Shaping a nanobody against a spinach jasmonate-induced protein homolog

A phenylalanine is the lone aromatic residue at this site on the jasmonate-induced protein homolog from Spinacia oleracea. It lies on largely hydrophobic strands, bordered by loops that carry charged side chains.

Target: MVQLGEKDKAVLTNKDIKNGGQITAMVVGAIRSSFSQRMRKYKEHSWIGSFMARLPEFINGGDGAVFAHKGSKGAVIYGLEQDASPRPLAWILAWSKPDTLGQPNRVYVEGGTLERILSKGWNEIEEDLDKSGTYSQNYDKESGATITARIQDDSEKVAIIDSTYSINDPGMPWP

Starting nanobody: EVQLVESGGGLVQAGGSLRLSCVASGIIVDIRLLAWYRQPPGNERDWVATIIRGLKVYADSVKGRFTVSRDNAKNTLYLQMNSLEPEDTATYYCWDESNNIWGQGTLVTVSS

Modelled complex:
């Protein structure tokens, strides 16, 4: 071990400030599904920043997945596979954890048919996200599916997202 | 007032394993997020893994090879590193998000 000297004292004095001040805003999130069928990731997007840990291509039925995103403003679309029913469902999860002090966190969810959800552009999704709060809920009357998400600060730099996709009759195949 | 001390680094051949520890000491009120970062020689610190409220999240480059865990009774964060590659050579730091405190780091060198 190198003994402390003038160089080491200067580094020790400034190290925590420099290193601590370099962390970009980050979200850590979980998606949990009660559907019996697996979900496929159709799209992902980052308006600000990038994924540090990407969500998987598939989430098995009754399972979940975690992700991390820095920046942070992003979105993901999951849905049932095309052959799961004549009109498979899909869901948007979008979030914002700004790196700028004083800007609010936001989270947005929306569910619908896969066709309608995939036709929605990123600009439209961003507009809806920018109007949302720290909790978002969407109920799809046809399927009985409920989608919820909450974003909650853990600190100035880190927020946690918890999102749940649920259905009235888990374990039954969707038409 | 919280201090983090990393240990367990060293020299290991590619394909080998190491287990890092990060012990939190001092007045410990609420450790809700501890993360591992690493700084390869001549590069910026890169995020490695986070454990927060039971969620474990890994950078894509280490997923499947590294495992983060925590022992709350000992205020210790662990990083089990398997199938090490030369690209994993770095100084590894732990970070307490709640108190915004970094440890001093532990060097891991993976030889070919």

All structures and outcomes here come from computation, and none reflects a measured affinity. Numbering runs sequentially along each chain, without an antibody scheme. Each mutant is built from and compared with the parent, the best design so far, and every replacement is in the binder.

Q: What does I to F at position 52, in CDR2, do?

A: The calculation strongly disfavors it. Isoleucine rests against target V28, D154 and I160, whereas the mutant cannot be placed reliably. The rigid ring may be too bulky here.

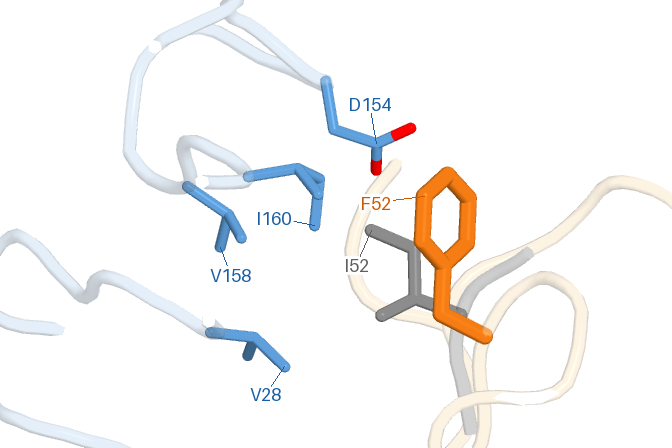
I to F at position 52, with the old side chain gray, the new one orange, and target V28, D154, V158 and I160 blue. Here and below, any dashes link polar atoms that lie close in one sampled model; some don't hold up in repeat predictions, and the text doesn't count them.

Q: How does V to I at position 57, also in CDR2, fare?

A: It is less likely to bind, by the model. Valine meets target V66, F67 and A68, and isoleucine trades A68 for V28. Binder W47, W95 and E97 also lose contacts, suggesting that one extra carbon disturbs the wider fit.

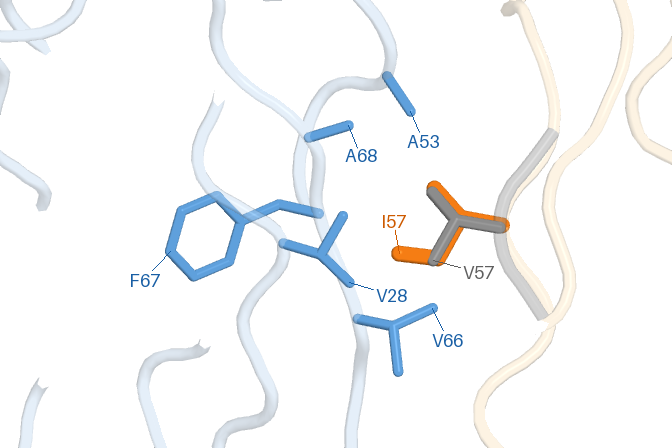
V to I at position 57, with target V28, V66, F67 and A68.

Q: What about L to R at position 33, R to K at 53, V to R at 57 and W to E at 95?

A: This mutant is heavily disfavored and has no dependable pose. Binder L33, V57 and W95 covered hydrophobic target residues, including I23, V66 and V158. Burying charges there is probably costly, though no replacement is isolated.

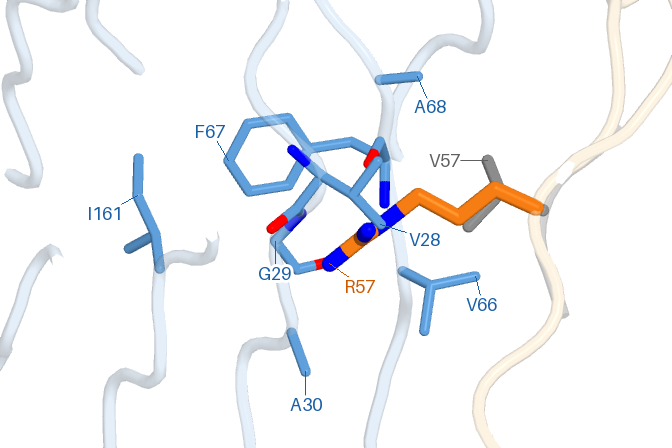
V to R at position 57, overlaid on the parent's pose near target V66, F67 and A68.

Q: And L to W at position 33, I to F at 52, W to D at 95 and E to Y at 97?

A: The model rates binding less likely and leaves the pose uncertain. Large rings replace side chains that met target V28, V158 and I160, while the tryptophan against target I23 becomes a small acid. Crowding and lost hydrophobic cover could both contribute.

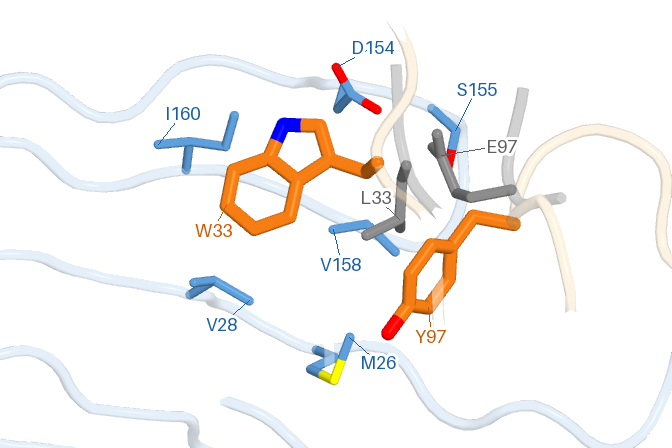
E to Y at position 97 and L to W at 33, overlaid on the parent's pose near target D154 and V158.

Q: What follows from V to T at position 57?

A: Predicted binding becomes much less likely, with no trustworthy pose. Threonine is close to valine in shape, but its hydroxyl may lack a partner against target V66, F67 and A68.

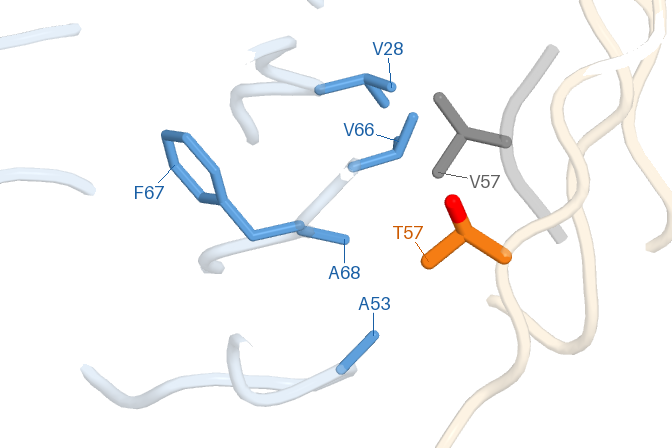
V to T at position 57, beside target V66, F67 and A68.

Q: How about I to V at position 52, V to I at 57, E to K at 97 and N to T at 100?

A: The set is strongly disfavored, and its placement is unclear. In the parent, binder E97 hydrogen-bonds to target S155, while binder N100 makes no lasting contact. Isoleucine at 57 was disfavored alone, but its share here is unknown.

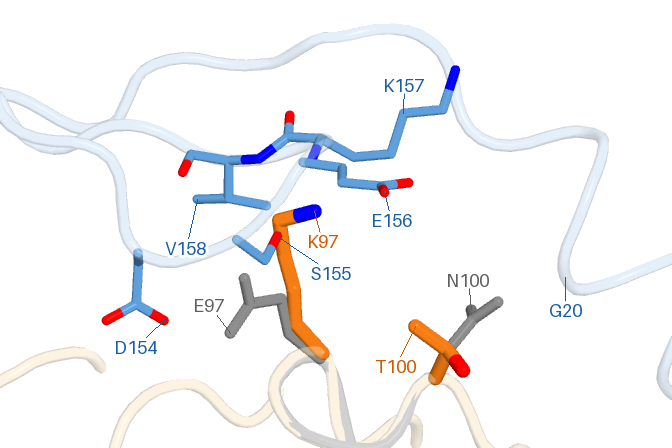
E to K at position 97 and N to T at 100, overlaid on the parent's pose near target S155 and E156.

Q: What happens with R to T at position 32, in CDR1?

A: The mutant is far less likely to bind, by the model. Arginine forms a salt bridge with target D154 and a hydrogen bond to its backbone. Threonine lacks that charge and reach, which may be why no reliable pose emerges.

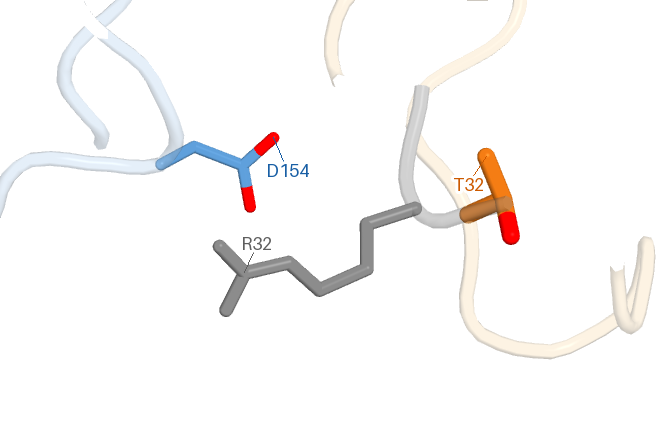
R to T at position 32, with target D154.

Q: What does V to M at position 57 bring?

A: It is sharply disfavored by the calculation, which settles on no pose. Methionine is hydrophobic but longer, so the patch at target V66, F67 and A68 seems to select for size as well as chemistry.

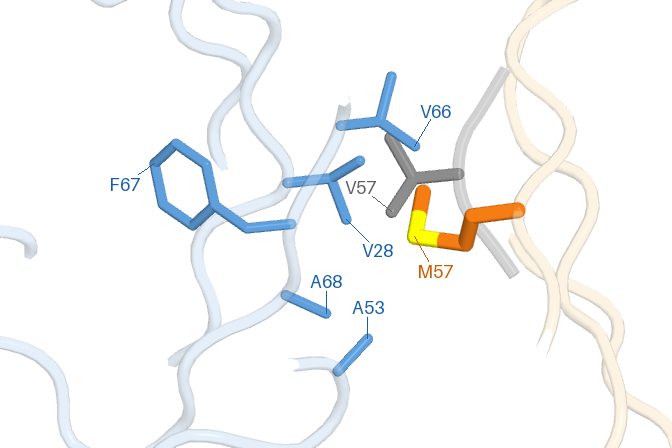
V to M at position 57, near target V66, F67 and A68.

Q: And R to M at position 32?

A: The calculation disfavors it, and the pose is again uncertain. Methionine keeps much of arginine's length but cannot form the salt bridge to target D154, suggesting that reach alone is insufficient.

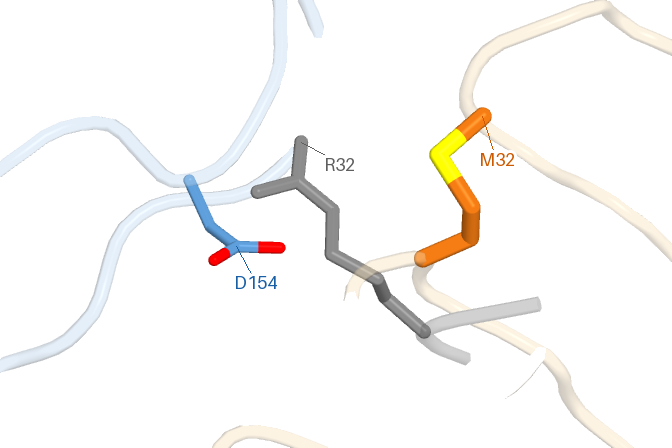
R to M at position 32, with target D154.

Q: How does Y to E at position 58, in CDR2, fare?

A: It is favored and becomes the parent. Tyrosine only grazed target M52 and A53, and glutamate just brushes A53, so local contacts explain little. The gains appear in the framework: binder R45 reaches target G20, binder W47 meets target M26, and binder D60 forms a backbone hydrogen bond with target M52.

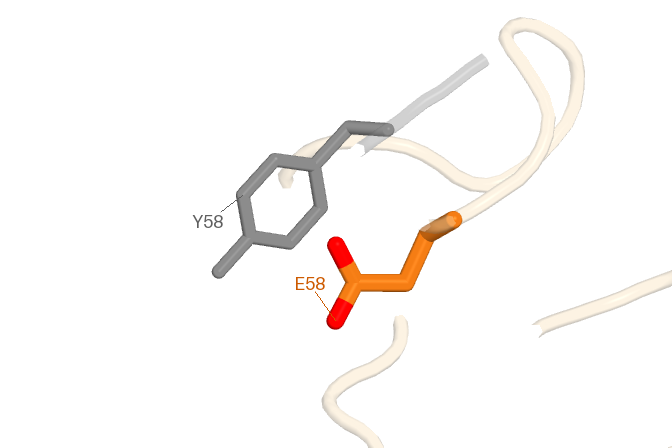
Y to E at position 58, with no target residue near enough to draw.

Q: What about I to V at position 52, G to S at 54, L to I at 55 and E to R at 97?

A: Binding is much less likely, by the model. The nanobody adopts a different pose, with its residue 97 leaving target S155 and V158 for A53 and R54. Binder I55 spreads over more of the strands than leucine did, evidently without compensating.

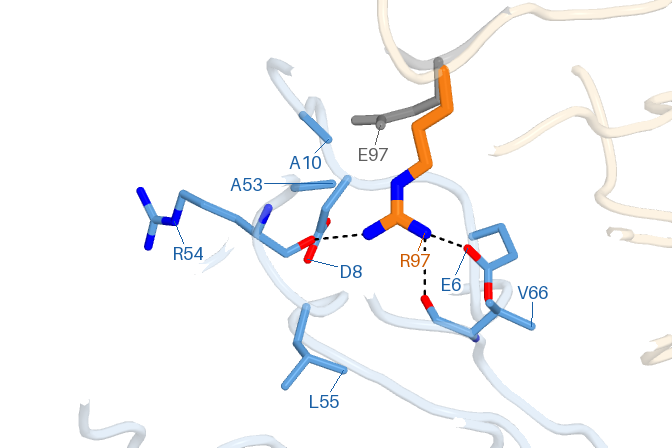
E to R at position 97, with the parent overlaid on the new pose near target A53 and R54.

Q: And I to V at position 52, R to K at 53, E to Y at 58 and E to R at 97?

A: The calculation disfavors this mutant. Binder R97 turns a like-charge encounter with target D154 into a salt bridge, but position 53 loses its own bridge to that aspartate. The pose shifts, and the framework contacts with target G20 and M26 disappear. An attractive new charge pair need not improve the whole.

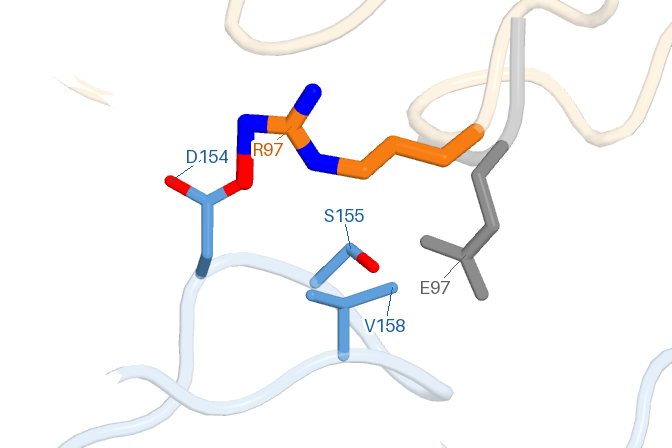
E to R at position 97, with the parent overlaid on the new pose near target D154, S155 and V158.

Q: What comes of L to T at position 33, E to L at 58, E to L at 97 and S to T at 98?

A: They are strongly disfavored together. Binder T33 hydrogen-bonds to target D154 but gives up leucine's contact with target V158, which binder L97 still touches. Losing hydrophobic cover at 33 or the glutamate at 58 may matter.

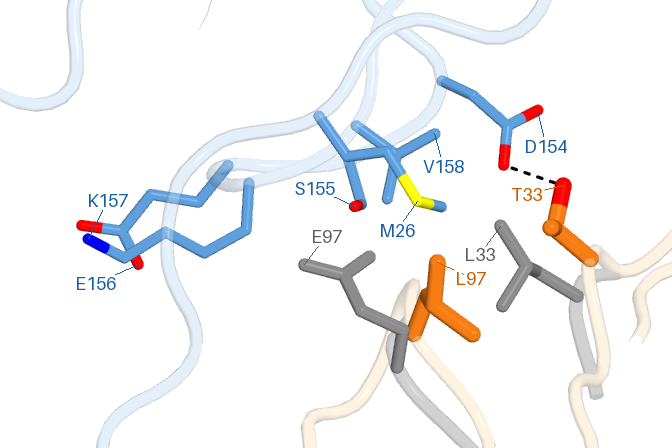
E to L at position 97 and L to T at 33, with target D154, S155 and V158.

Q: What does I to T at position 28, in CDR1, do?

A: The model finds binding far more likely, and this mutant becomes the parent. Neither side chain steadily touches the target, so the cause is unclear. The pose shifts: binder L33 gains target I160 as binder R53 loses it, and binder D46 forms a salt bridge with target K70. Binder E97 escapes the like charge of target D154 but loses a hydrogen bond to target S155.

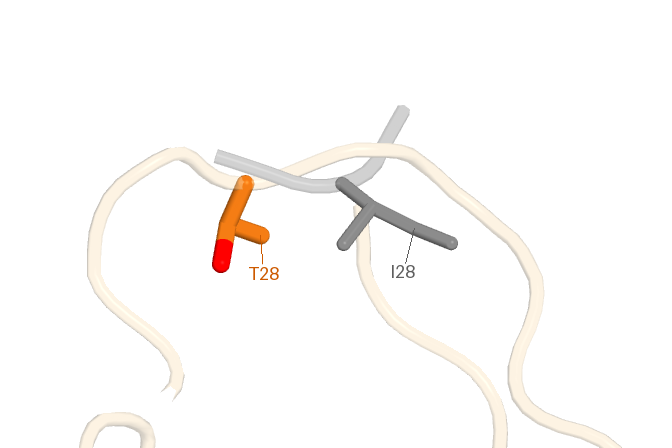
I to T at position 28, with the parent overlaid on the new pose and no target residue close enough to draw.

Q: How about V to I at position 29, I to V at 52, E to N at 97 and S to K at 98?

A: The combination is favored and carried forward. Binder E97 only skimmed the target, but in a shifted pose N97 hydrogen-bonds to target E156 and the backbone of K157 and V158. A neutral amide, able to donate and accept, plausibly suits this acidic loop. Binder K98 newly touches target E156, binder residue 52 moves from target V28, G29 and V66 to I160, and binder residue 29 still has no steady contact. No single replacement can take the credit.

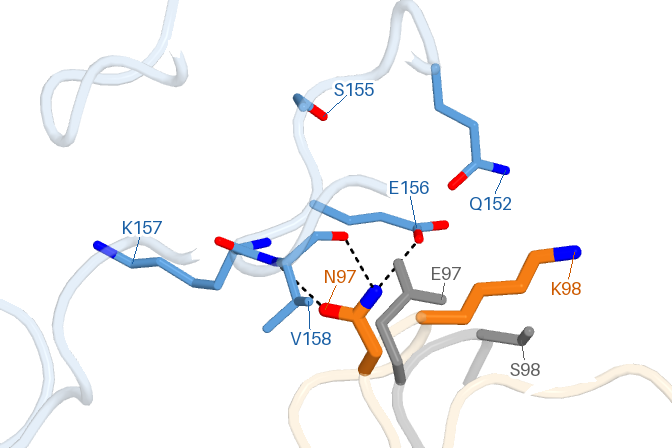
E to N at position 97 and S to K at 98, with target E156, K157 and V158.

Q: What happens with L to K at position 55, in CDR2?

A: The calculation is essentially indifferent, so the parent stays. Lysine keeps leucine's contact with target V66 but loses V28 and G29. Gains elsewhere, including the return of the salt bridge between binder D46 and target K70, may offset this.

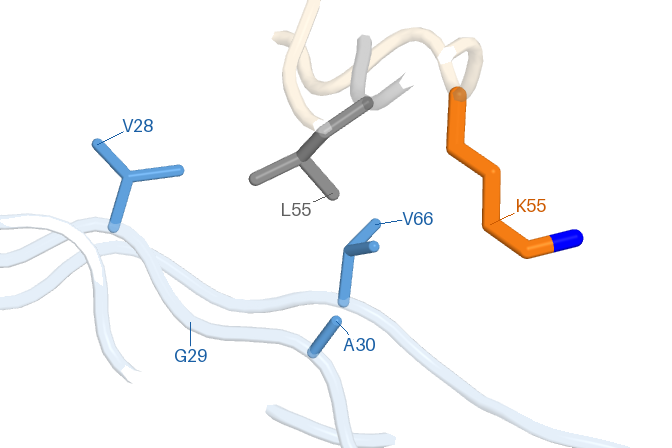
L to K at position 55, with target V28, G29, A30 and V66.

The best design carries T28, I29, V52, E58, N97 and K98. Its interface is confidently predicted, and by the model it is far more likely to bind than the starting nanobody.

Final nanobody: EVQLVESGGGLVQAGGSLRLSCVASGITIDIRLLAWYRQPPGNERDWVATIVRGLKVEADSVKGRFTVSRDNAKNTLYLQMNSLEPEDTATYYCWDNKNNIWGQGTLVTVSS

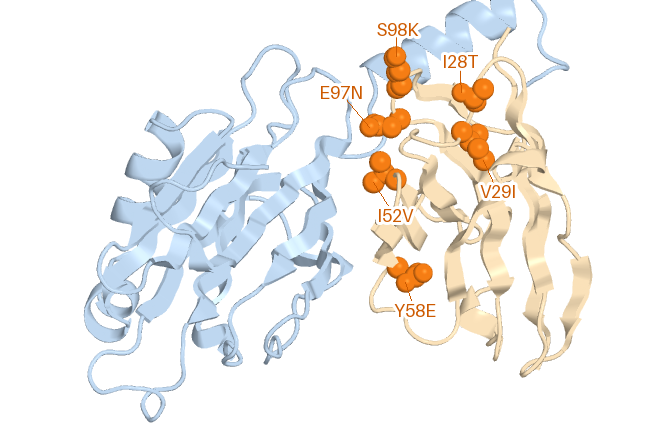
The final complex, with the target pale blue, the binder pale orange and side chains that differ from the start as orange spheres.

The predictions favor a binder that covers this site with well-fitted hydrophobic side chains. Binder Y37, W95 and W102 surround target I23, binder W47 covers target M26, M52, A53 and A68, and binder L33 and V52 meet target I160. Position 57 prefers valine against target V66 and F67, while position 55 tolerates lysine.

At the rim, the favored design hydrogen-bonds to the target backbone through D60 and N97, and polar T28 and E58 are favored despite little or no direct contact. Arginine is preferred at binder position 32 in the starting pose, although its salt bridge is absent from the final interface. The predictions argue against larger or polar side chains at 57, phenylalanine at 52 and, less certainly, charges in place of L33 or W95.